Tuning a minibinder against a DUF5678 protein

A phenylalanine on a helix, with acidic neighbors on one side and hydrophobic ones on the other, marks this site on a DUF5678 domain-containing protein from Chloroflexota. The site also takes in the edge of a strand and a largely hydrophobic C-terminal tail. Every structure and outcome here comes from a prediction model, and no binding has been measured.

Target sequence: MPATLDENIAAYEKMKAYLEAEHFGKWALFYDEEFIDSYDEFEDAGYEAIKRFGLGPYHIRQVGVKRVIRLPFVVE

Starting binder, 85 residues: QLNFFKFLTKEEFREAKQEYDEYPNPKFAIYYRALQILSQSEFSDPKEYRRLLKRLLIKLLKYAKDNGLISEDQFKKLVNEVENQ

In silico complex, binder last:
Amino acid sequence: MPATLDENIAAYEKMKAYLEAEHFGKWALFYDEEFIDSYDEFEDAGYEAIKRFGLGPYHIRQVGVKRVIRLPFVVE
Amino acid sequence: QLNFFKFLTKEEFREAKQEYDEYPNPKFAIYYRALQILSQSEFSDPKEYRRLLKRLLIKLLKYAKDNGLISEDQFKKLVNEVENQ
């Protein structure tokens, strides 16, 4: 069973220092608690997420950006 | 009727998905996928959300067209709708 959204968020936090050093400003994609890749544009990360992993769960975040908003939509 | 720039309530989404299950349409399929991606993402501010949603929708629409899931005419119509939001 793939990792939950919260587990993927936690995986990002564990790798945060590495990601900020090597992927700053890029959009990181996490699935099954693994860093999959980083992308220059959000829509590239989103496209890859849906193409490879369907509806998820996965997590996407811009590395190093301080303000954070999440949509409390279908995962409520 | 989908509004790409409105935060749907849980009830509004459930109703839209129920209608889609009875009458599948490409507009909802693409919107649903975009919302699933965004609900699992984090953003810096609401203006970024709208800009990124628009860019994502156009990318998914192009993918759908390129794979024969929608026609060129449907693609042009839906892109125009997204850009006018």

Mutations are always in the binder, and target residues are labelled as such. Each mutant is built on, and compared with, the best design so far, called the template. Mutations come in pairs, so neither partner alone can claim an outcome.

Q: What do p.Leu35Val and p.Gln40Lys do?

A: Both lie in binder helix 2. Leu35 touches target Phe73, while Gln40 rests against target Leu5 and Tyr58 and hydrogen-bonds to the backbone of target Leu55 and Tyr58. The result is a large predicted loss, with no reliable placement of the binder. Lysine probably cannot reproduce the hydrogen bonding of the glutamine amide.

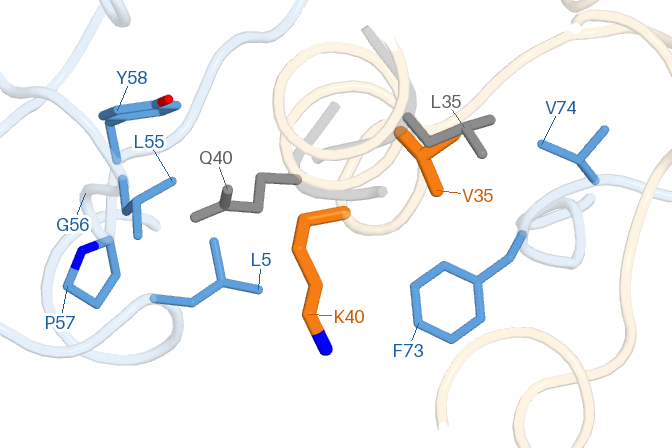
Close-up of p.Gln40Lys and p.Leu35Val near target Leu55, Tyr58 and Phe73, with old side chains gray, new ones orange and target residues blue. Here and below, any dashes link polar atoms that lie close in one sampled model; the discussion ignores those that don't recur across predictions.

Q: How about p.Leu8His with p.Leu56Glu?

A: Binder Leu8, in a loop, touches target Phe73, and Leu56 in helix 3 covers target Phe42, Glu43 and Gly46. The calculation strongly disfavors the pair and yields no trustworthy complex. Glutamate would bring a negative charge onto a greasy patch beside target Glu43, a likely cost.

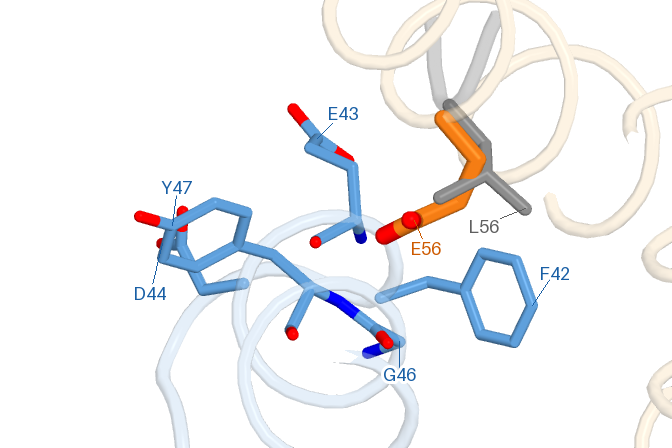
p.Leu56Glu, laid onto the template's pose, near target Phe42, Glu43 and Gly46.

Q: What follows from p.Leu8Pro and p.Ser44Glu?

A: Binder Leu8 lies on target Phe73, and Ser44, in the loop after helix 2, only grazes target Val65, Arg67 and Ile69. This is a predicted gain, and the mutant becomes the template. Pro8 touches target Leu71 as well as Phe73, and Glu44 settles against target Val65, though helix 2 gives up some contacts. Proline may steady its loop while staying nonpolar.

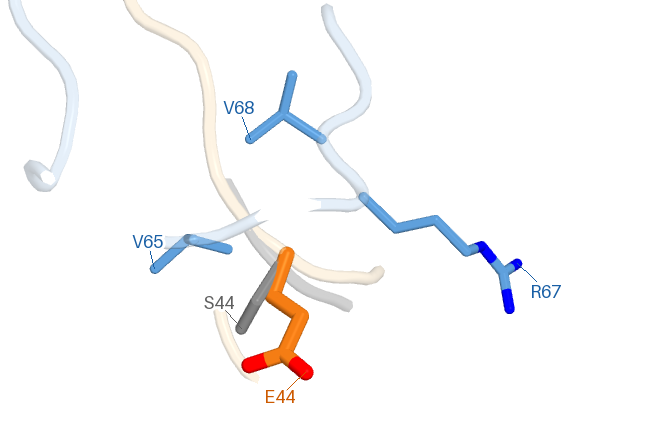
p.Ser44Glu beside target Val65, Arg67 and Val68.

Q: How do p.Phe43Trp and p.Tyr49Phe fare?

A: Binder Phe43 lies against target Ile69 and shares a backbone hydrogen bond with it, and Tyr49 in helix 3 touches target Leu71. The mutant is disfavored by the calculation. Trp43 keeps that bond and reaches target Trp27 and Leu71, but Phe49 hardly meets that leucine, and binder Pro8 leaves target Phe73. The bigger ring may displace its neighbors.

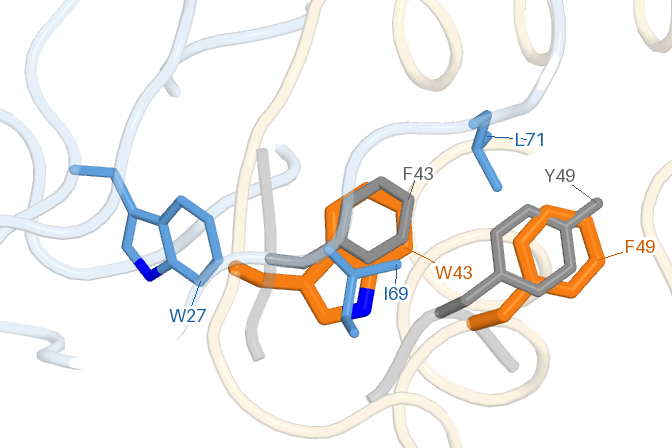
p.Phe43Trp and p.Tyr49Phe with target Trp27, Ile69 and Leu71.

Q: What happens with p.Glu42Asp and p.Tyr49Glu?

A: Binder loop residue Glu42 touches target His59, Val68 and Arg70, forms a salt bridge with target Arg61 and pairs backbones with target Ile60. Tyr49 rests on target Leu71. A large predicted loss follows. Asp42 retains the salt bridge and backbone bond but packs less widely, and Glu49 makes no lasting contact. A carboxylate is probably a poor substitute for a ring next to leucine.

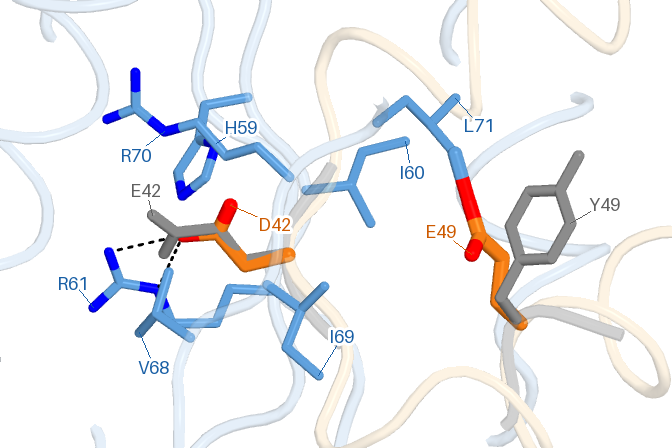
p.Glu42Asp and p.Tyr49Glu near target His59, Arg61 and Leu71.

Q: And p.Lys10Glu together with p.Ile37Met?

A: Binder Lys10 in helix 1 touches target Phe73, and Ile37 in helix 2 meets target Gly46 and Ile50. The calculation disfavors this mutant. Glu10 still touches the same ring, and Met37 spreads further, onto target Phe42, Ala49, Tyr58 and Ile60. The contacts do not explain the loss.

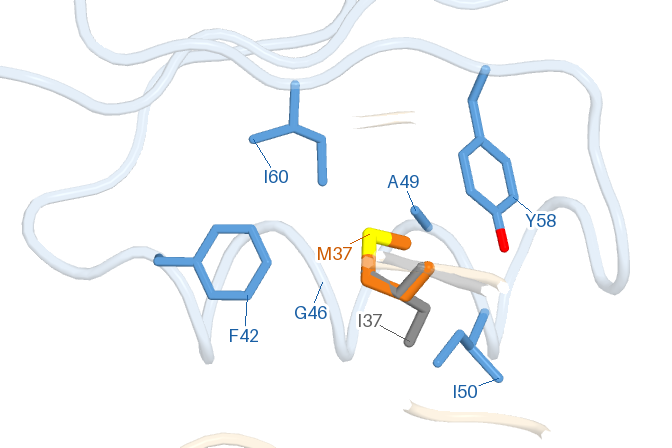
p.Ile37Met among target Phe42, Gly46, Ile50 and Tyr58.

Q: What is the effect of p.Leu35Thr and p.Arg55Lys?

A: Binder Leu35 now just brushes target Leu71 and Val75, while Arg55 in helix 3 forms salt bridges with target Glu41 and Glu43. The pair gives a predicted loss. Thr35 stays marginal, and Lys55 touches target Glu43 but forms neither bridge. Arginine's broad guanidinium group may span the two acids in a way that lysine's amine cannot.

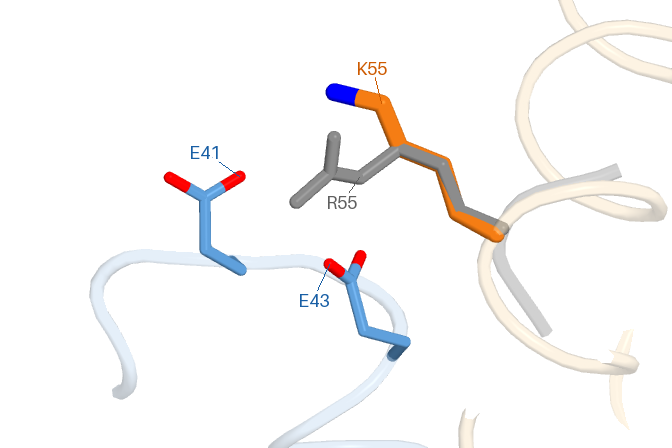
p.Arg55Lys facing target Glu41 and Glu43.

Q: Where do p.Gln36Val and p.Glu42Ala lead?

A: Binder Gln36 in helix 2 touches target Val75, and Glu42 has its salt bridge to target Arg61 and its backbone bond to target Ile60. The mutant is favored by the calculation and takes over as the template. Val36 touches both Leu55 and Val75 of the target, plausibly a better nonpolar fit. Ala42 keeps the backbone bond and touches target Val68, so the salt bridge appears dispensable in this setting.

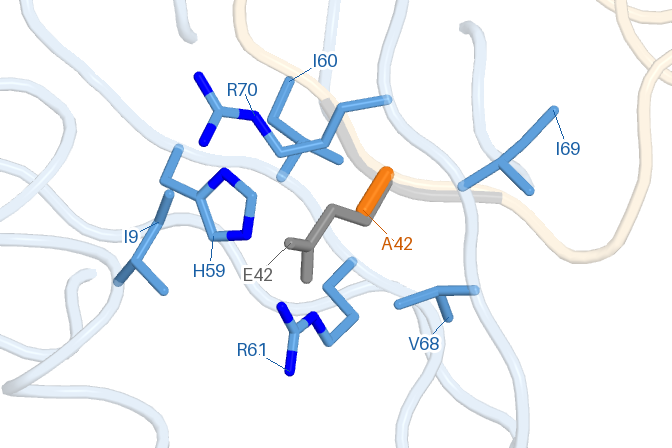
p.Glu42Ala near target Ile60, Arg61 and Val68.

Q: What comes of p.Ser39Ala and p.Asp45Pro?

A: Binder Ser39 in helix 2 touches target Val74 and Val75, hydrogen-bonding to the latter's backbone. Asp45, in the loop, only skims target Ile69. The predicted loss is large, and the model cannot place the binder with confidence. Alanine lacks the hydroxyl for that bond, and a proline just before binder Pro46 may distort the loop.

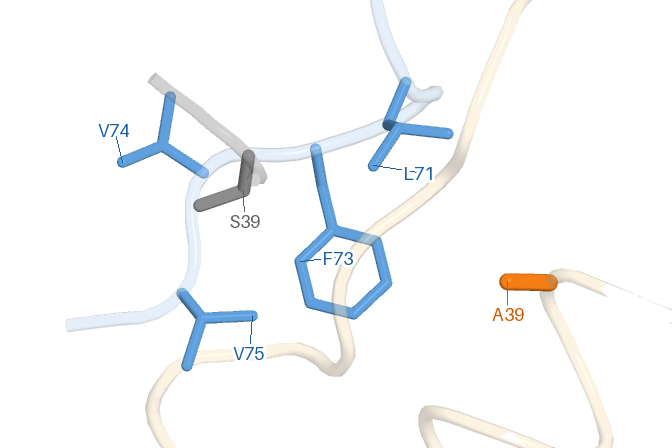
p.Ser39Ala, laid onto the template's pose, beside target Val74 and Val75.

Q: What about p.Phe7Ile and p.Leu38Met?

A: Binder loop residue Phe7 lies on target Leu71 and Pro72, and Leu38 in helix 2 touches target Phe42. The calculation finds essentially no change, so the template stays. Ile7 keeps only the contact with target Leu71, and Met38 still meets target Phe42. Both swaps preserve hydrophobic character, which may be why they are tolerated.

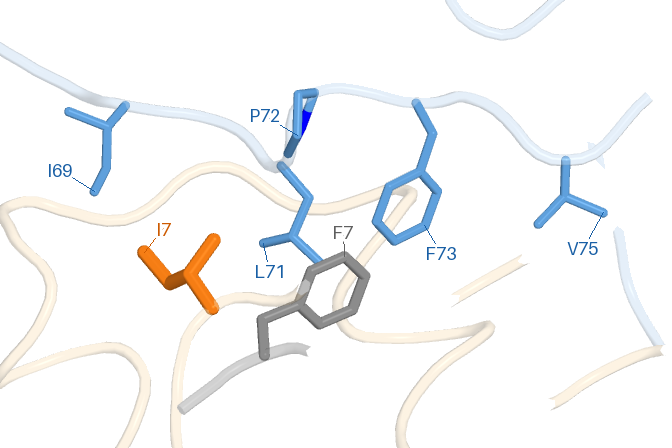
p.Phe7Ile near target Leu71, Pro72 and Phe73.

Q: How does the model treat p.Tyr49Trp with p.Tyr63Asn?

A: These helix 3 tyrosines touch target Leu71 and Tyr47, respectively. Replacing them brings a predicted loss. Trp49 keeps its partner and Asn63 adds a hydrogen bond to target Tyr47, but binder Phe43 no longer packs against target Ile69. An exposed hydrogen bond may not make up for an aromatic ring.

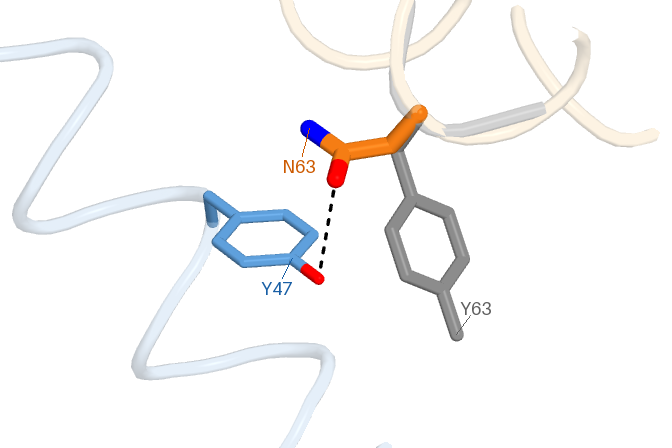
p.Tyr63Asn next to target Tyr47.

Q: What do p.Phe13Ile and p.Ala42Val bring?

A: Binder Phe13 in helix 1 touches target Phe73 and Val75, and Ala42 touches target Val68 while pairing backbones with target Ile60. This combination is disfavored by the calculation. Ile13 keeps both partners, and Val42 adds target His59, Arg61, Ile69 and Arg70, yet binder Lys10, Gln40 and Phe43 each lose packing. The branched valine may nudge the loop out of position.

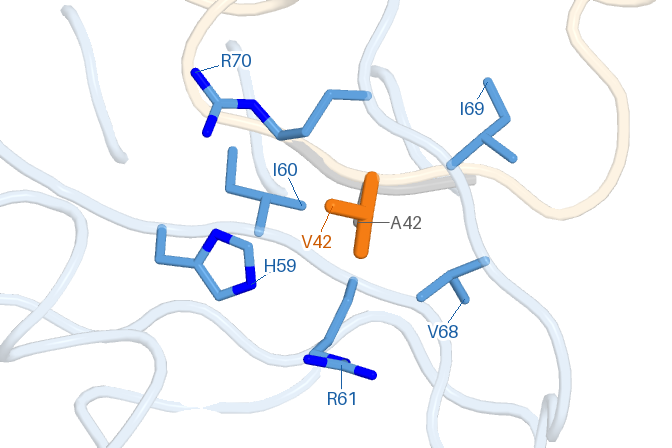
p.Ala42Val among target His59, Ile60, Arg61 and Val68.

Q: What happens under p.Val36Ala and p.Leu52Phe?

A: Binder Val36 touches target Leu55 and Val75, and Leu52 in helix 3 sits against target Trp27 and Phe42. The mutant is heavily disfavored by the calculation, and no dependable binding mode emerges. Alanine may leave a gap, while phenylalanine may crowd the two target rings.

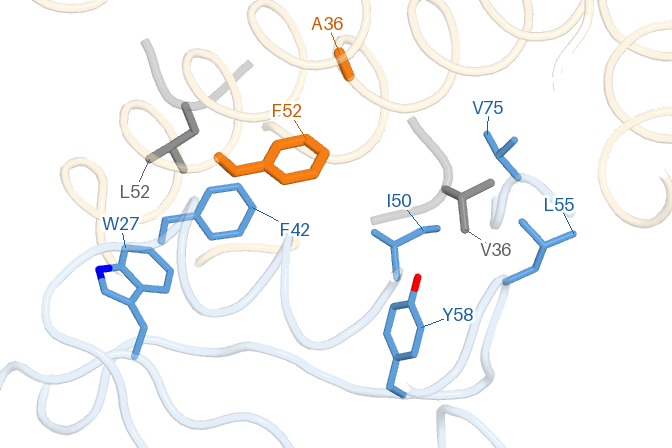
p.Leu52Phe and p.Val36Ala, laid onto the template's pose, near target Trp27, Phe42, Leu55 and Val75.

Q: How do p.Phe7Tyr and p.Pro46Asp turn out?

A: Binder Phe7 touches target Leu71 and Pro72, and Pro46, at the start of helix 3, touches target Ile69. They produce a large predicted loss. Neither new residue stays in contact, and binder Gln40 loses its hydrogen bond to target Leu55. Added polarity probably suits this hydrophobic tail poorly.

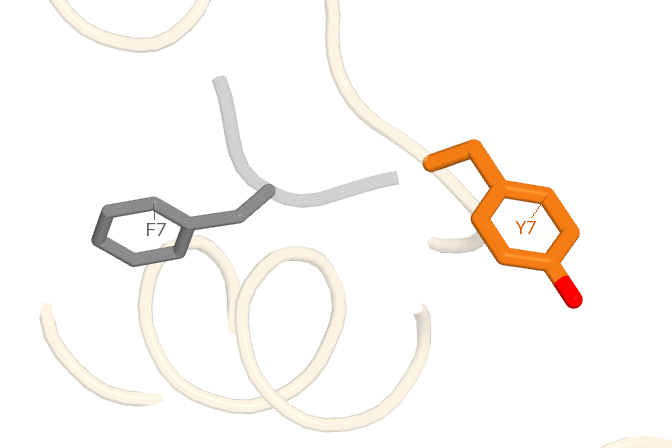
p.Phe7Tyr, with the template laid onto the new pose and no target residue close enough to draw.

Q: And p.Leu38Ile with p.Leu56Asp?

A: Both binder leucines touch target Phe42, and Leu56 also meets target Glu43 and Gly46. The calculation strongly disfavors the mutant, leaving its position on the target uncertain. As with glutamate earlier, an acid at binder position 56 likely fits badly, though isoleucine's branching could also disturb helix 2.

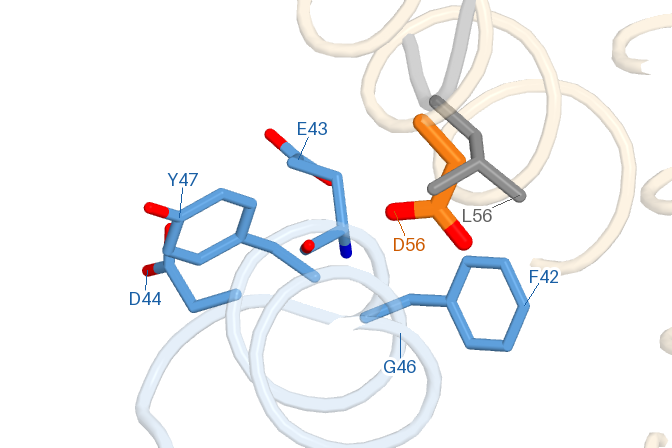
p.Leu56Asp, laid onto the template's pose, near target Phe42, Glu43 and Asp44.

Q: What results from p.Lys10Val and p.Leu38His?

A: Binder Lys10 touches target Phe73, and Leu38 touches target Phe42. Here the predicted loss is large. Both replacements keep those partners, while binder Phe43 shifts its packing from target Ile69 to target Phe42. Histidine may be too polar for a place where leucine and methionine both fit.

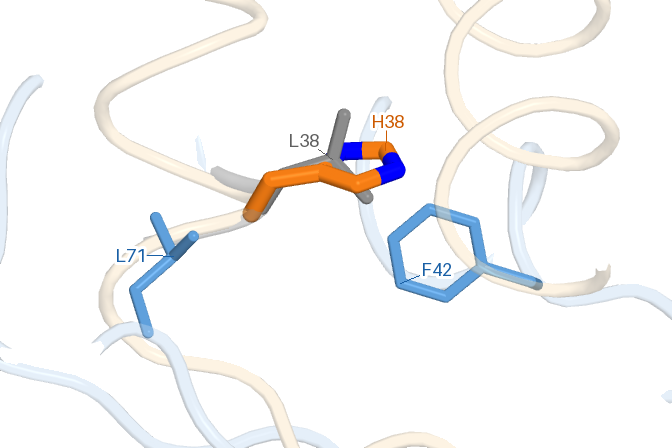
p.Leu38His with target Phe42 and Leu71.

Q: How do p.Ser41His and p.Tyr49Ile compare with the template?

A: Binder Ser41, just past helix 2, tucks against target Phe42 and Ile60, and Tyr49 touches target Leu71. The pair is sharply disfavored by the calculation. Ile49 keeps its contact and His41 also reaches target Trp27, but the backbone bond between binder Ala42 and target Ile60 disappears. The larger side chain probably pries the loop off the strand.

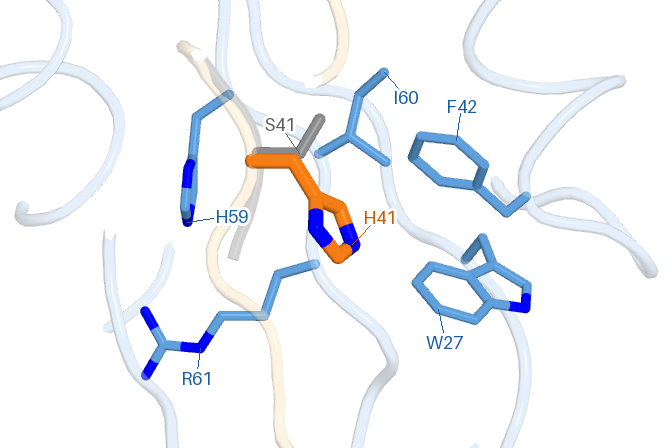
p.Ser41His among target Trp27, Phe42 and Ile60.

Q: What do p.Ala42Leu and p.Arg55Phe do?

A: Binder Ala42 lies by target Ile60 and Val68, and Arg55 bridges target Glu41 and Glu43. The outcome is a large predicted loss, without a credible docked structure. Phenylalanine cannot form salt bridges, and leucine, branched like valine, may fit awkwardly in the loop.

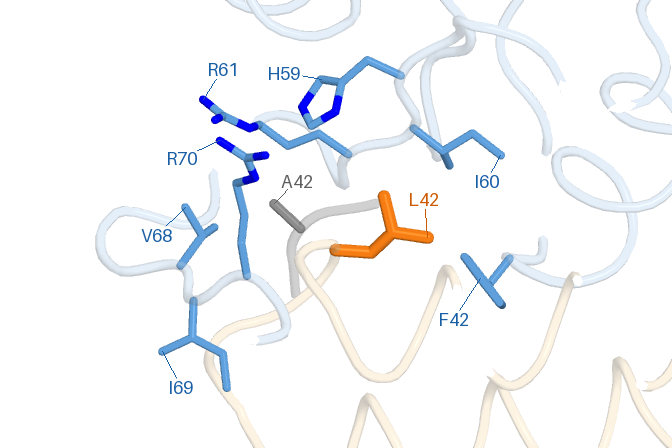
p.Ala42Leu, laid onto the template's pose, near target Ile60, Arg61 and Val68.

Q: What about p.Ser41Asn and p.Leu56Arg?

A: Binder Ser41 touches target Phe42 and Ile60, and Leu56 covers target Phe42, Glu43 and Gly46. The calculation strongly disfavors them and settles on no convincing arrangement. Asparagine may be too big for the serine's niche. Every mutant with a charge of either sign at binder position 56 fares badly, suggesting a need for nonpolar packing.

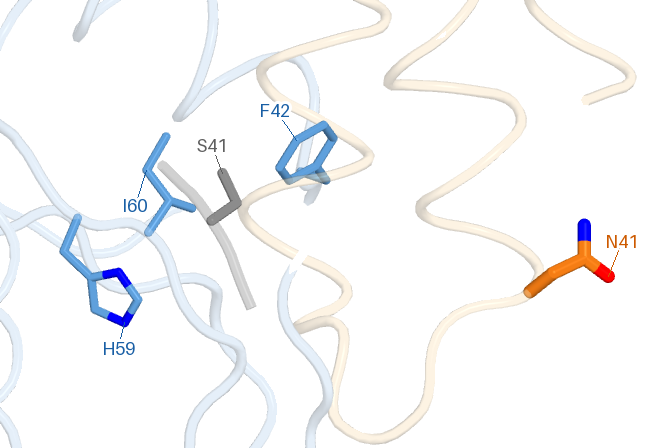
p.Ser41Asn, laid onto the template's pose, near target Phe42, His59 and Ile60.

The best design overall carries p.Leu8Pro, p.Gln36Val, p.Glu42Ala and p.Ser44Glu. It shows a large predicted gain over the start, and its interface is modelled with confidence.

Final binder: QLNFFKFPTKEEFREAKQEYDEYPNPKFAIYYRALVILSQSAFEDPKEYRRLLKRLLIKLLKYAKDNGLISEDQFKKLVNEVENQ

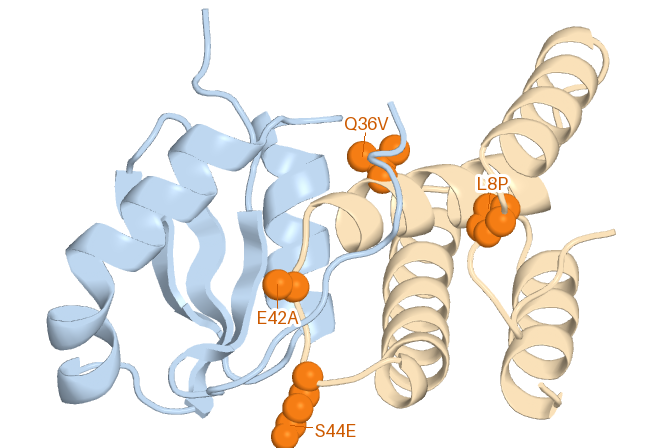
The whole final complex, with the target pale blue, the binder pale orange and the side chains that differ from the start as orange spheres.

What this target wants, as far as the predictions go, is hydrophobic cover around its Phe42, supplied by binder Ile37, Leu38, Leu52 and Leu56. They favor Gln40 for hydrogen bonds to the target backbone, a small Ser41, and alanine at binder position 42, so that the loop can pair backbones with target Ile60 and Ile69. Along the target's tail, they favor nonpolar or aromatic side chains at binder positions 7, 13, 36, 43, 46 and 49, with the Ser39 hydroxyl bonding to target Val75. Binder Arg55 and Lys59 complement the target's acidic Glu41, Glu43 and Asp44, and binder Tyr63 covers target Tyr47.

The predictions argue against charge at binder positions 49 and 56, polar groups at 7, 38 and 46, bulk at 41, branched side chains at 42 and giving up arginine at 55, although each of these inferences rests on paired mutations. A side chain that touches more of the target is no sure route to a predicted gain, especially when its neighbors lose their hold.